# Nanobody variants against an HPF/RaiA family ribosome-associated protein

Target, an HPF/RaiA family ribosome-associated protein from Planctomycetota (possibly one domain of it): MRIQVFARNVTLAPSLAEFIERRLQFALGRFSSRVNEVMVRLDDLNGPRGGVDQQCRIDASVLPSAHKTAAGKGASIHAAVCQAADRIARAVRKDLTRRRTCRVRAGRRAGM

Starting nanobody, the first parent, numbered sequentially along the chain: EVQLVESGGGLVQAGGSLRLSCVASGITVRLYGLAWYRQPPGNERDWVATIFRGVTAYADSVKGRFTVSRDNAKNTLYLQMNSLEPEDTATYYCWDKKNNIWGQGTLVTVSS

Here is the predicted structure of the unmutated complex.
Amino acid sequence: MRIQVFARNVTLAPSLAEFIERRLQFALGRFSSRVNEVMVRLDDLNGPRGGVDQQCRIDASVLPSAHKTAAGKGASIHAAVCQAADRIARAVRKDLTRRRTCRVRAGRRAGM
Amino acid sequence: EVQLVESGGGLVQAGGSLRLSCVASGITVRLYGLAWYRQPPGNERDWVATIFRGVTAYADSVKGRFTVSRDNAKNTLYLQMNSLEPEDTATYYCWDKKNNIWGQGTLVTVSS
């Protein structure tokens, strides 16, 4: 599973890259035969009044041709990443479960 | 002893390409989070890109133009820079956050 991160107004130090890698492997690693590319967009959003919201958007490519997206927000970039990771995992799982339910025989086990 | 040596800088016209190398000794690039920074003339160092395991991360200013990679057999980190602009003119450094070690840098000059 390849992860690309693009950051606006956020410096992605190696420790943050480690956190993102670990968190997304936990959330999506069991789907790695179907999810091969993940894009993460990080933003430090400033409102007109000087507020600070951290935002994370995750796009997952689900073979053969689907894309799933999710977003998270938080007071910290770690919180935003966690929320987005939870949401993308649910979206991918739901998509793969729907596909399996539509097949005549479910031959695919969780060993993927 | 950890040592990082950058090379591949030079003079290039706008729109051109360069590939920078960072040869590491005393660490294994496969296991370490490494980053590229750049220091434009008269300015502070700015984060450019980070690589850690399956994660690559980029500052928004270089998105789609720069690619970070590594060659584990050569213990070398690369930065492929395409579609260079005069604003990319800087001394480029690789950095190991864990040991707080910087390379000596390699100068990139982009002329219009």

Structures and binding effects in this document are inferred by computation; none has been observed in an experiment.

## K98R

Q: K98 sits in CDR3 of the binder and has no steady contact with the target. The mutation K98R swaps one positively charged side chain for another. What happens to predicted affinity?

A: It stays about the same, so the parent is unchanged. R98 finds no steady target contact either. With the charge kept and nothing nearby to meet, there is probably little for this mutation to alter.

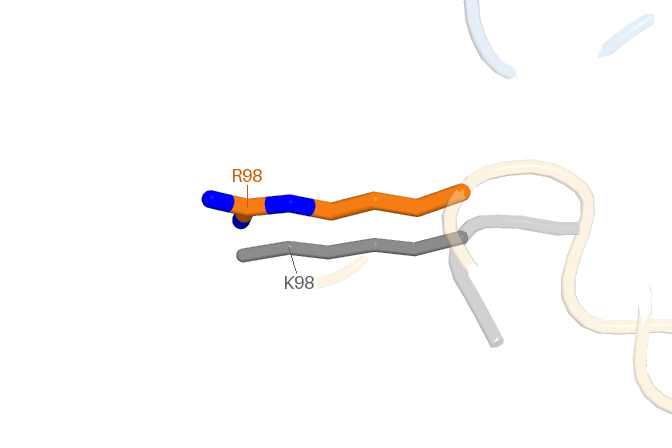
K98R, with the old side chain in gray and the new one in orange; target residues would be blue, but none is close enough to be drawn. Only one of the repeated predictions is pictured each time, with dashes for its possible hydrogen bonds; only those that persist from model to model count as bonds in the text.

## G33M

Q: G33, in CDR1, only grazes the target's P14. G33M puts a long, nonpolar side chain where there was none. Does the extra surface help or hurt?

A: It is expected to hurt: predicted affinity is plainly lower, and the parent stays. The model no longer gives a reliable placement, so new contacts can't be read. A likely reason is size, since methionine needs room beside P14 that glycine leaves free.

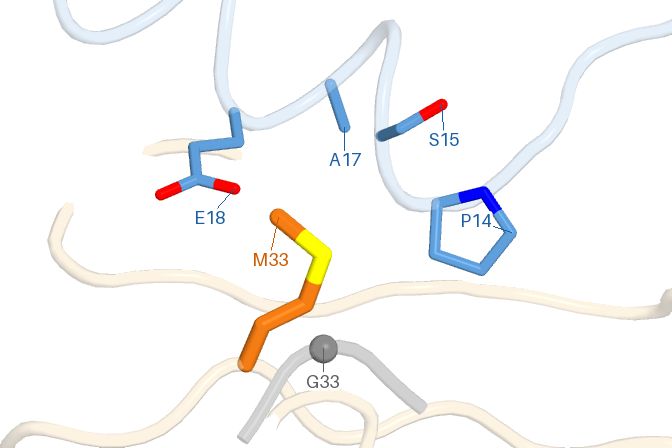
G33M, shown with target residues P14, S15, A17 and E18.

## T50L/T56N/A57I

Q: Three CDR2 residues change together. In the parent, the T50 side chain hydrogen-bonds to the backbone of the target's L12 and rests against P14. T56 pairs backbone to backbone with I3 and V5, while A57 nestles against V5 and L12. How does the complex respond to T50L/T56N/A57I?

A: The variant is predicted to destabilize the complex strongly, and the parent is kept. No trustworthy pose emerges. Leucine can't make the hydrogen bond that T50 made, which may contribute, but with three mutations at once the blame can't be assigned.

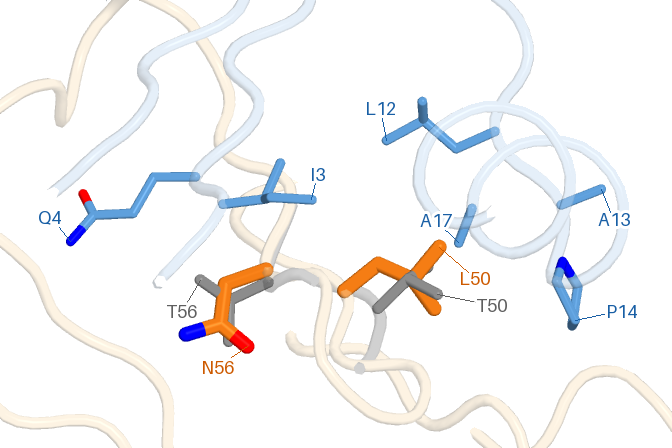
T50L and T56N, shown with target residues I3, Q4, L12, A13, P14 and A17.

## T50I/R53K/A57K

Q: T50 and A57 change again, with the contacts just described, and R53 joins them. R53, also in CDR2, lies against the target's E21 and forms a salt bridge with it. R53K keeps the positive charge, T50I removes a hydroxyl, and A57K adds a long charged chain. What is the net effect?

A: Predicted affinity is far lower, and the parent stays as it was. The interface can't be placed with confidence. A57K would set a charge beside nonpolar V5 and L12, a plausible problem, though the variant doesn't separate it from the other two mutations.

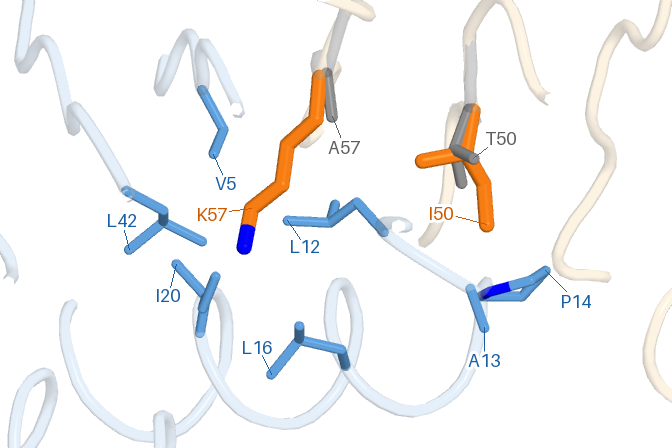
T50I and A57K, laid onto the parent's pose, with target residues V5, L12, A13, P14, L16, I20 and L42.

## R53F/V55F/Y58R

Q: This variant reshapes CDR2 at R53, partner of E21; at V55, which packs against the target's I3 and E21; and at Y58. Y58 shares backbone hydrogen bonds with V5 and A7 and covers F6 with its ring. Can two phenylalanines and an arginine take over?

A: The model expects them to hurt badly, so the parent is retained. Again there is no dependable pose from which to read contacts. R53F gives up the charge that pairs with E21, one possible cost among several that can't be told apart here.

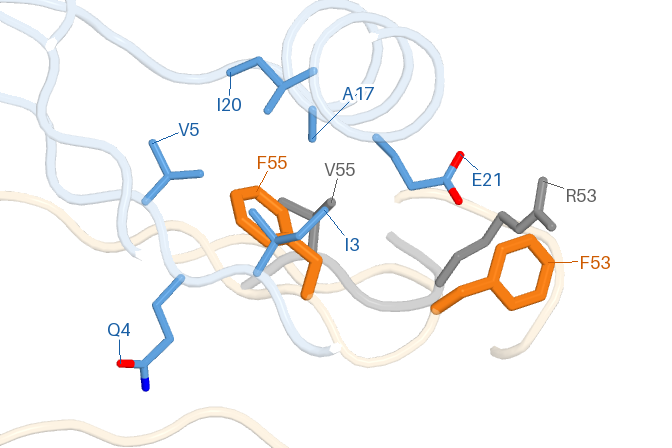
R53F and V55F, laid onto the parent's pose, with target residues I3, Q4, V5, A17, I20 and E21.

## L34M

Q: L34, in CDR1, makes only slight contact with the target's P14. L34M exchanges one nonpolar side chain for another of similar size. Is the difference felt?

A: Hardly. Predicted affinity is essentially level, and the parent does not change. M34 has the same slight contact with P14, which fits how alike the two side chains are.

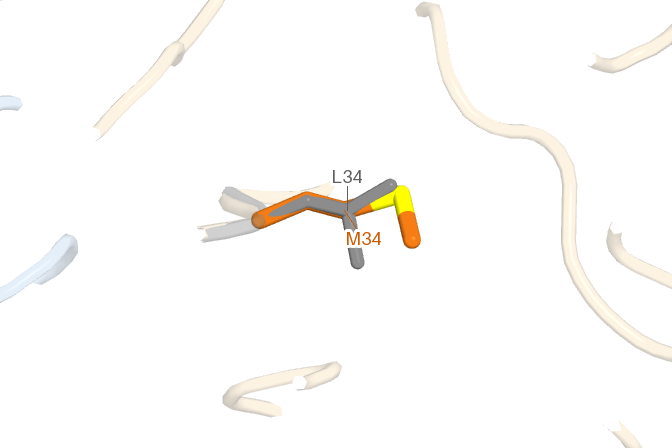
L34M, with no target residue close enough to be drawn.

## F52Q/R53K/A57W

Q: F52, in CDR2, lays its aromatic ring against the target's A17, E18 and E21. Here it becomes glutamine, while R53, which pairs with E21, becomes lysine, and A57, tucked against V5 and L12, becomes tryptophan. Does this trade pay?

A: It is predicted to destabilize the complex by a wide margin, leaving the parent in place. The variant has no reliable pose. Tryptophan is far larger than alanine and may not fit, but the loss of F52's ring could matter too, and the two can't be disentangled.

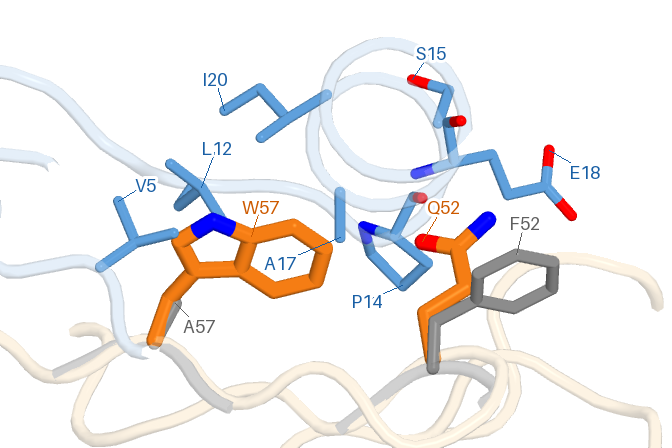
F52Q and A57W, laid onto the parent's pose, with target residues V5, L12, P14, S15, A17, E18 and I20.

## R53S/T56K/K97Y

Q: R53S replaces the salt bridge to E21 with a small polar side chain. T56K changes a residue whose backbone pairs with I3 and V5. K97Y alters CDR3, where K97 packs against the target's P14 and S15. What do the three do together?

A: They are predicted to stabilize the complex strongly, and all three are carried forward in a new parent. S53 hydrogen-bonds to E21, K56 keeps the backbone pairing, and Y97 still covers P14 and S15. Nearby, G54 gains a backbone hydrogen bond to E21 and V55 reaches A17, while F52 lets go of E21. These contacts don't show which mutation matters most.

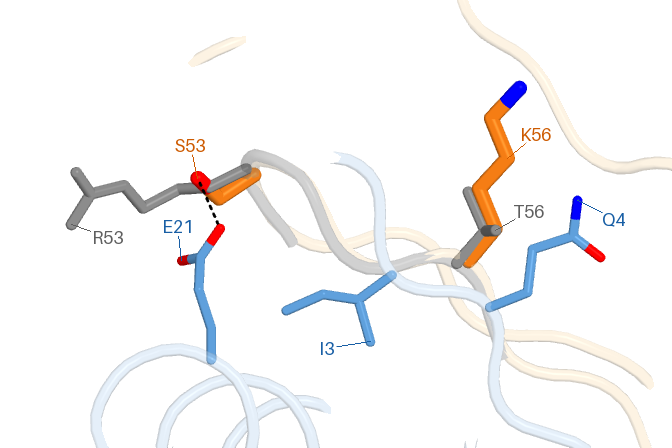
R53S and T56K, shown with target residues I3, Q4 and E21.

## V55E/A57W/Y97L

Q: In the new parent, V55 packs against I3, A17 and E21, A57 against V5 and L12, and Y97 against P14 and S15. The variant puts a negative charge at 55, a large ring at 57 and a nonpolar chain at 97. Is the complex better or worse off?

A: Much worse off, according to the prediction, so the parent holds. No confident arrangement is found. E55 would bring a negative charge close to the target's own negative E21, a likely source of repulsion, yet the other two mutations may be as much to blame.

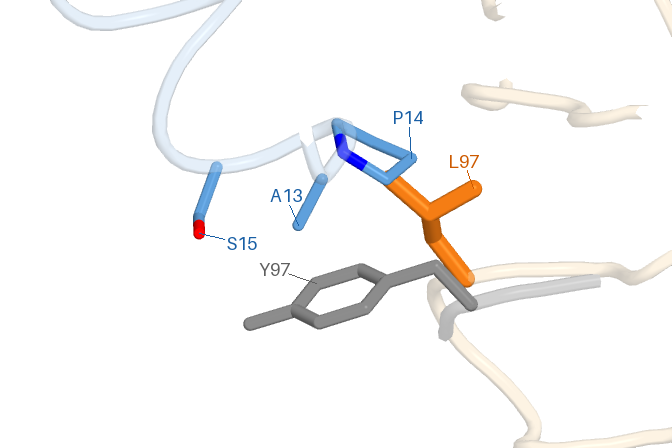
Y97L, laid onto the parent's pose, with target residues A13, P14 and S15.

## A57I

Q: A57 now changes alone. Its small side chain sits against the target's V5 and L12, both nonpolar. Isoleucine is nonpolar too, but bulkier. Does it fill the site or crowd it?

A: Predicted affinity falls steeply, and the parent remains. The pose is no longer reliable, so crowding is an inference: the site seems to have little room beyond alanine. The same mutation may therefore have cost T50L/T56N/A57I dearly, although that variant was built on an earlier parent.

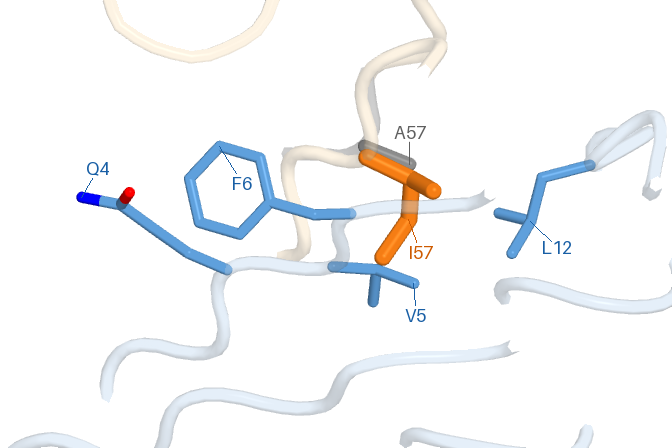
A57I, laid onto the parent's pose, with target residues Q4, V5, F6 and L12.

## A57V

Q: Valine is smaller than isoleucine but still larger than alanine. With V5 and L12 as neighbors, is A57V a workable compromise?

A: The prediction says no. The variant is expected to hurt the complex severely, its placement is uncertain, and the parent stands. Even this modest increase in size appears to be too much, in keeping with a tight fit.

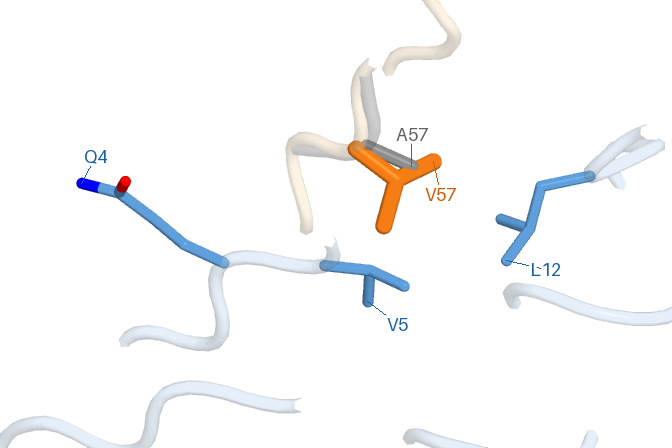
A57V, laid onto the parent's pose, with target residues Q4, V5 and L12.

## S53R

Q: S53 hydrogen-bonds to the target's E21. S53R brings back the starting design's arginine while K56 and Y97 stay. Which does E21 prefer?

A: Neither, clearly: predicted affinity is about equal, and the parent keeps serine. R53 packs against E21 and restores the salt bridge. Serine's hydrogen bond and arginine's opposite charge both seem to suit E21. R53S is thus unlikely to explain the large gain seen earlier, which points to T56K, K97Y or the two together.

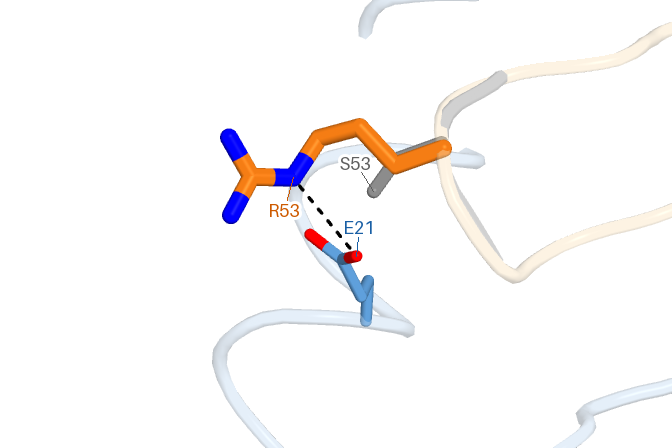
S53R, shown with target residue E21.

## V55G

Q: V55 touches I3, A17 and E21. V55G takes its side chain away altogether. Can the neighbors make up for it?

A: Not according to the model, which gives a far lower predicted affinity; the parent is kept. G55 retains only a faint contact with I3. F52 shifts to meet I3 and E21 but loses E18, and W95 meets P14. The likely cost is valine's nonpolar surface, which the new contacts don't seem to repay.

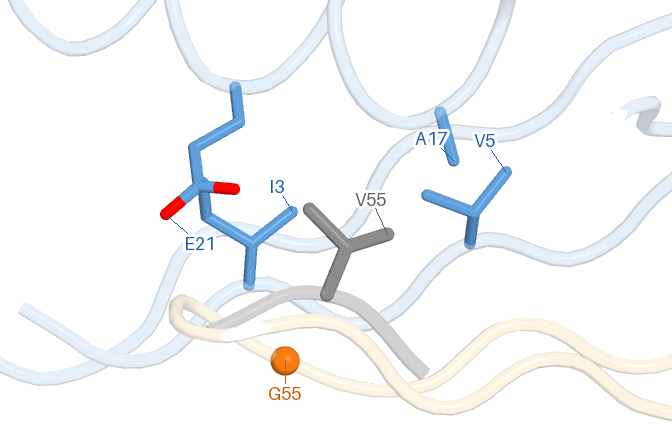
V55G, shown with target residues I3, V5, A17 and E21.

## Y97L

Q: Y97 rests on P14 and S15, at the start of a target helix. Y97L, now on its own, keeps a nonpolar side chain but drops both the ring and the hydroxyl. Is that enough?

A: It is predicted to destabilize the complex strongly, so tyrosine stays in the parent. No dependable contacts can be listed. Leucine has no polar group to offer near S15, which may be the trouble.

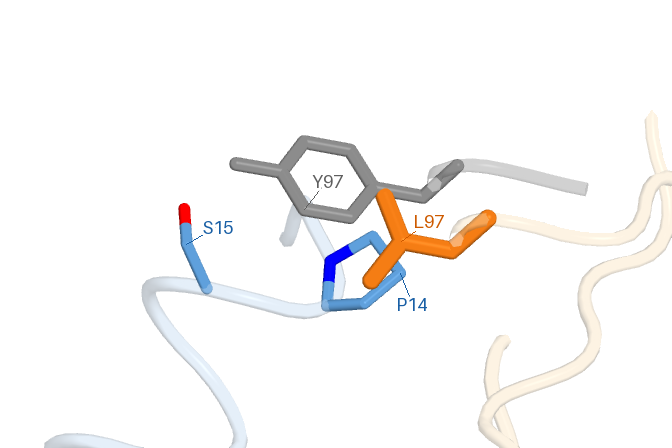
Y97L, shown with target residues P14 and S15.

## Y97Q

Q: Glutamine is also without a ring, but its side chain ends in a polar, uncharged amide. How does Y97Q fare against the same P14 and S15?

A: It is expected to help greatly, and Q97 joins S53 and K56 in the new parent. Q97 packs against P14 and hydrogen-bonds to both the backbone and the side chain of S15. Around it, A35 and W95 meet P14, and the W47 side chain hydrogen-bonds to the backbone of L12. The polar match with S15 is the probable reason.

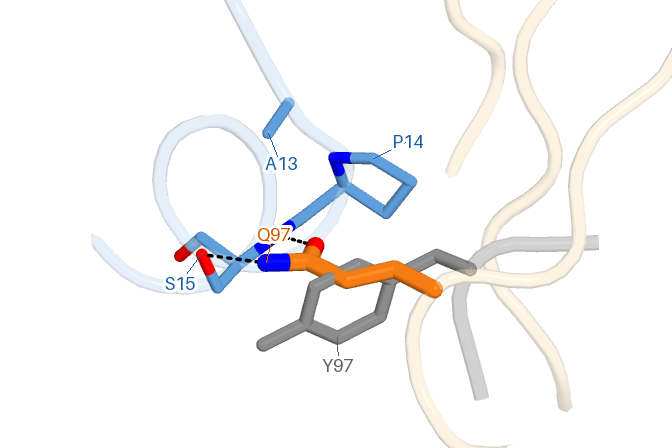
Y97Q, shown with target residues A13, P14 and S15.

## L34G/T50H/F52Y

Q: L34 grazes P14, T50 hydrogen-bonds to the backbone of L12 and packs on P14, and F52 covers A17 and E18. The variant removes one side chain, enlarges another and adds a hydroxyl to the third. What follows?

A: A large drop in predicted affinity, with no reliable pose; the parent is unaltered. T50H puts a bulkier ring near P14, which might disturb the fit, but any of the three mutations could be responsible.

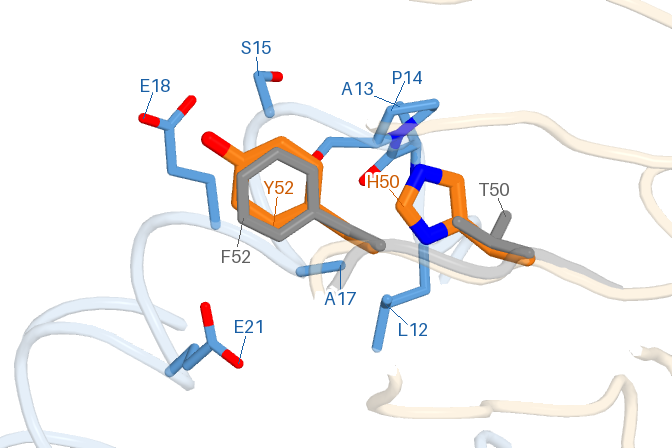
T50H and F52Y, laid onto the parent's pose, with target residues L12, A13, P14, S15, A17, E18 and E21.

## G54E

Q: G54, in CDR2, works through its backbone, which hydrogen-bonds to the backbone of I3 and to E21. G54E adds a negatively charged side chain. Does it upset the arrangement?

A: Predicted affinity barely moves, and the parent retains glycine. E54 keeps both backbone interactions, and its side chain adds no listed contact. That the backbone does the work here probably explains the tolerance.

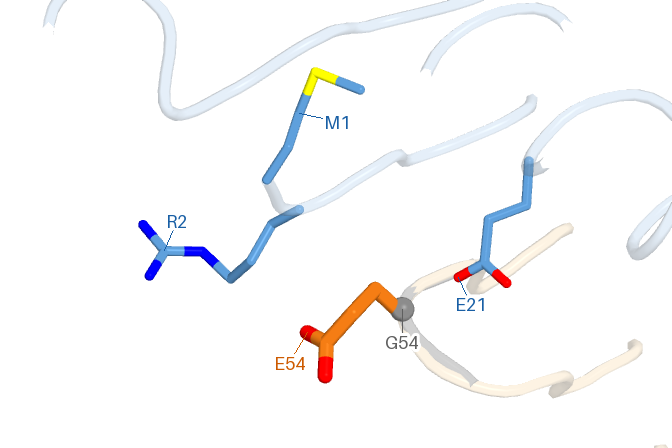
G54E, shown with target residues M1, R2 and E21.

## G54A

Q: Alanine adds only a methyl group at the same position, where the backbone meets I3 and E21. Is G54A any different?

A: It too is predicted to leave binding about where it was, so glycine remains. The backbone hydrogen bonds to I3 and E21 persist, again consistent with a side chain of little consequence.

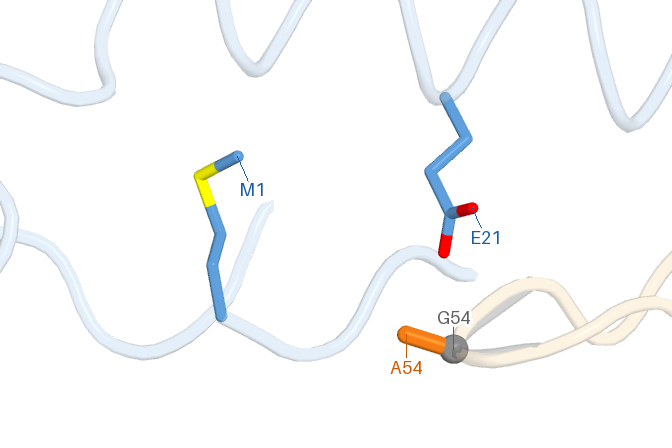
G54A, shown with target residues M1 and E21.

## The best design

The best design overall is the parent carrying R53S, T56K and K97Q relative to the start. Its predicted affinity is far higher than the starting design's, and its modelled interface is confident.

Final nanobody: EVQLVESGGGLVQAGGSLRLSCVASGITVRLYGLAWYRQPPGNERDWVATIFSGVKAYADSVKGRFTVSRDNAKNTLYLQMNSLEPEDTATYYCWDQKNNIWGQGTLVTVSS

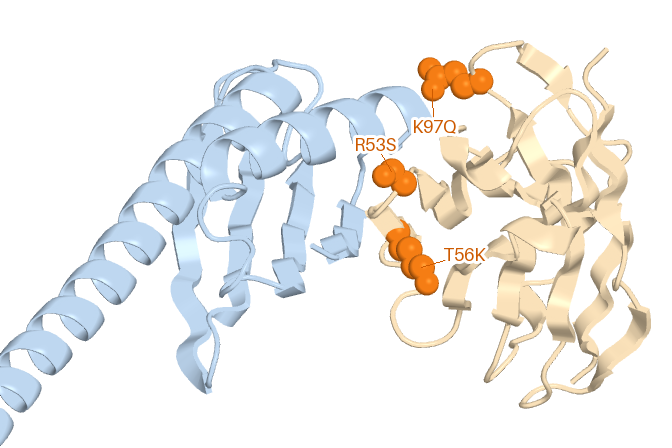
The whole final complex, with the target pale blue, the binder pale orange and the side chains that differ from the start as orange spheres.

## What this target wants from a binder

The predictions favor a CDR2 that runs along the target's strand residues I3, V5 and A7, held by backbone hydrogen bonds from binder residues 54, 56 and 58, with D60 extending the pairing. Position 54 accepts glycine, alanine or glutamate, as its backbone does the work. Lysine at 56 came in with a strongly improved variant, but its own share is unproven.

Position 57 should stay small. Valine and isoleucine each hurt badly alone, and the variants with lysine or tryptophan there also fail, though in company. Position 55 favors valine: glycine is too little, while phenylalanine and glutamate appear only in failed combinations.

At the start of the target's helix, position 97 is best served by a polar, uncharged side chain that can both pack on P14 and hydrogen-bond to S15. Glutamine does this; leucine is to be avoided. Facing E21, position 53 works equally well with serine or arginine.

Other advice is more tentative. T50, F52 and Y58 make substantial contacts, and every variant that changes them fares far worse, but never with one of them changed alone. Keeping them is the cautious choice. Position 33 favors glycine over methionine, while the conservative swaps L34M and K98R make little difference. Finally, K63 lies near the target's R41, which has the same charge; no variant tests whether changing it would help.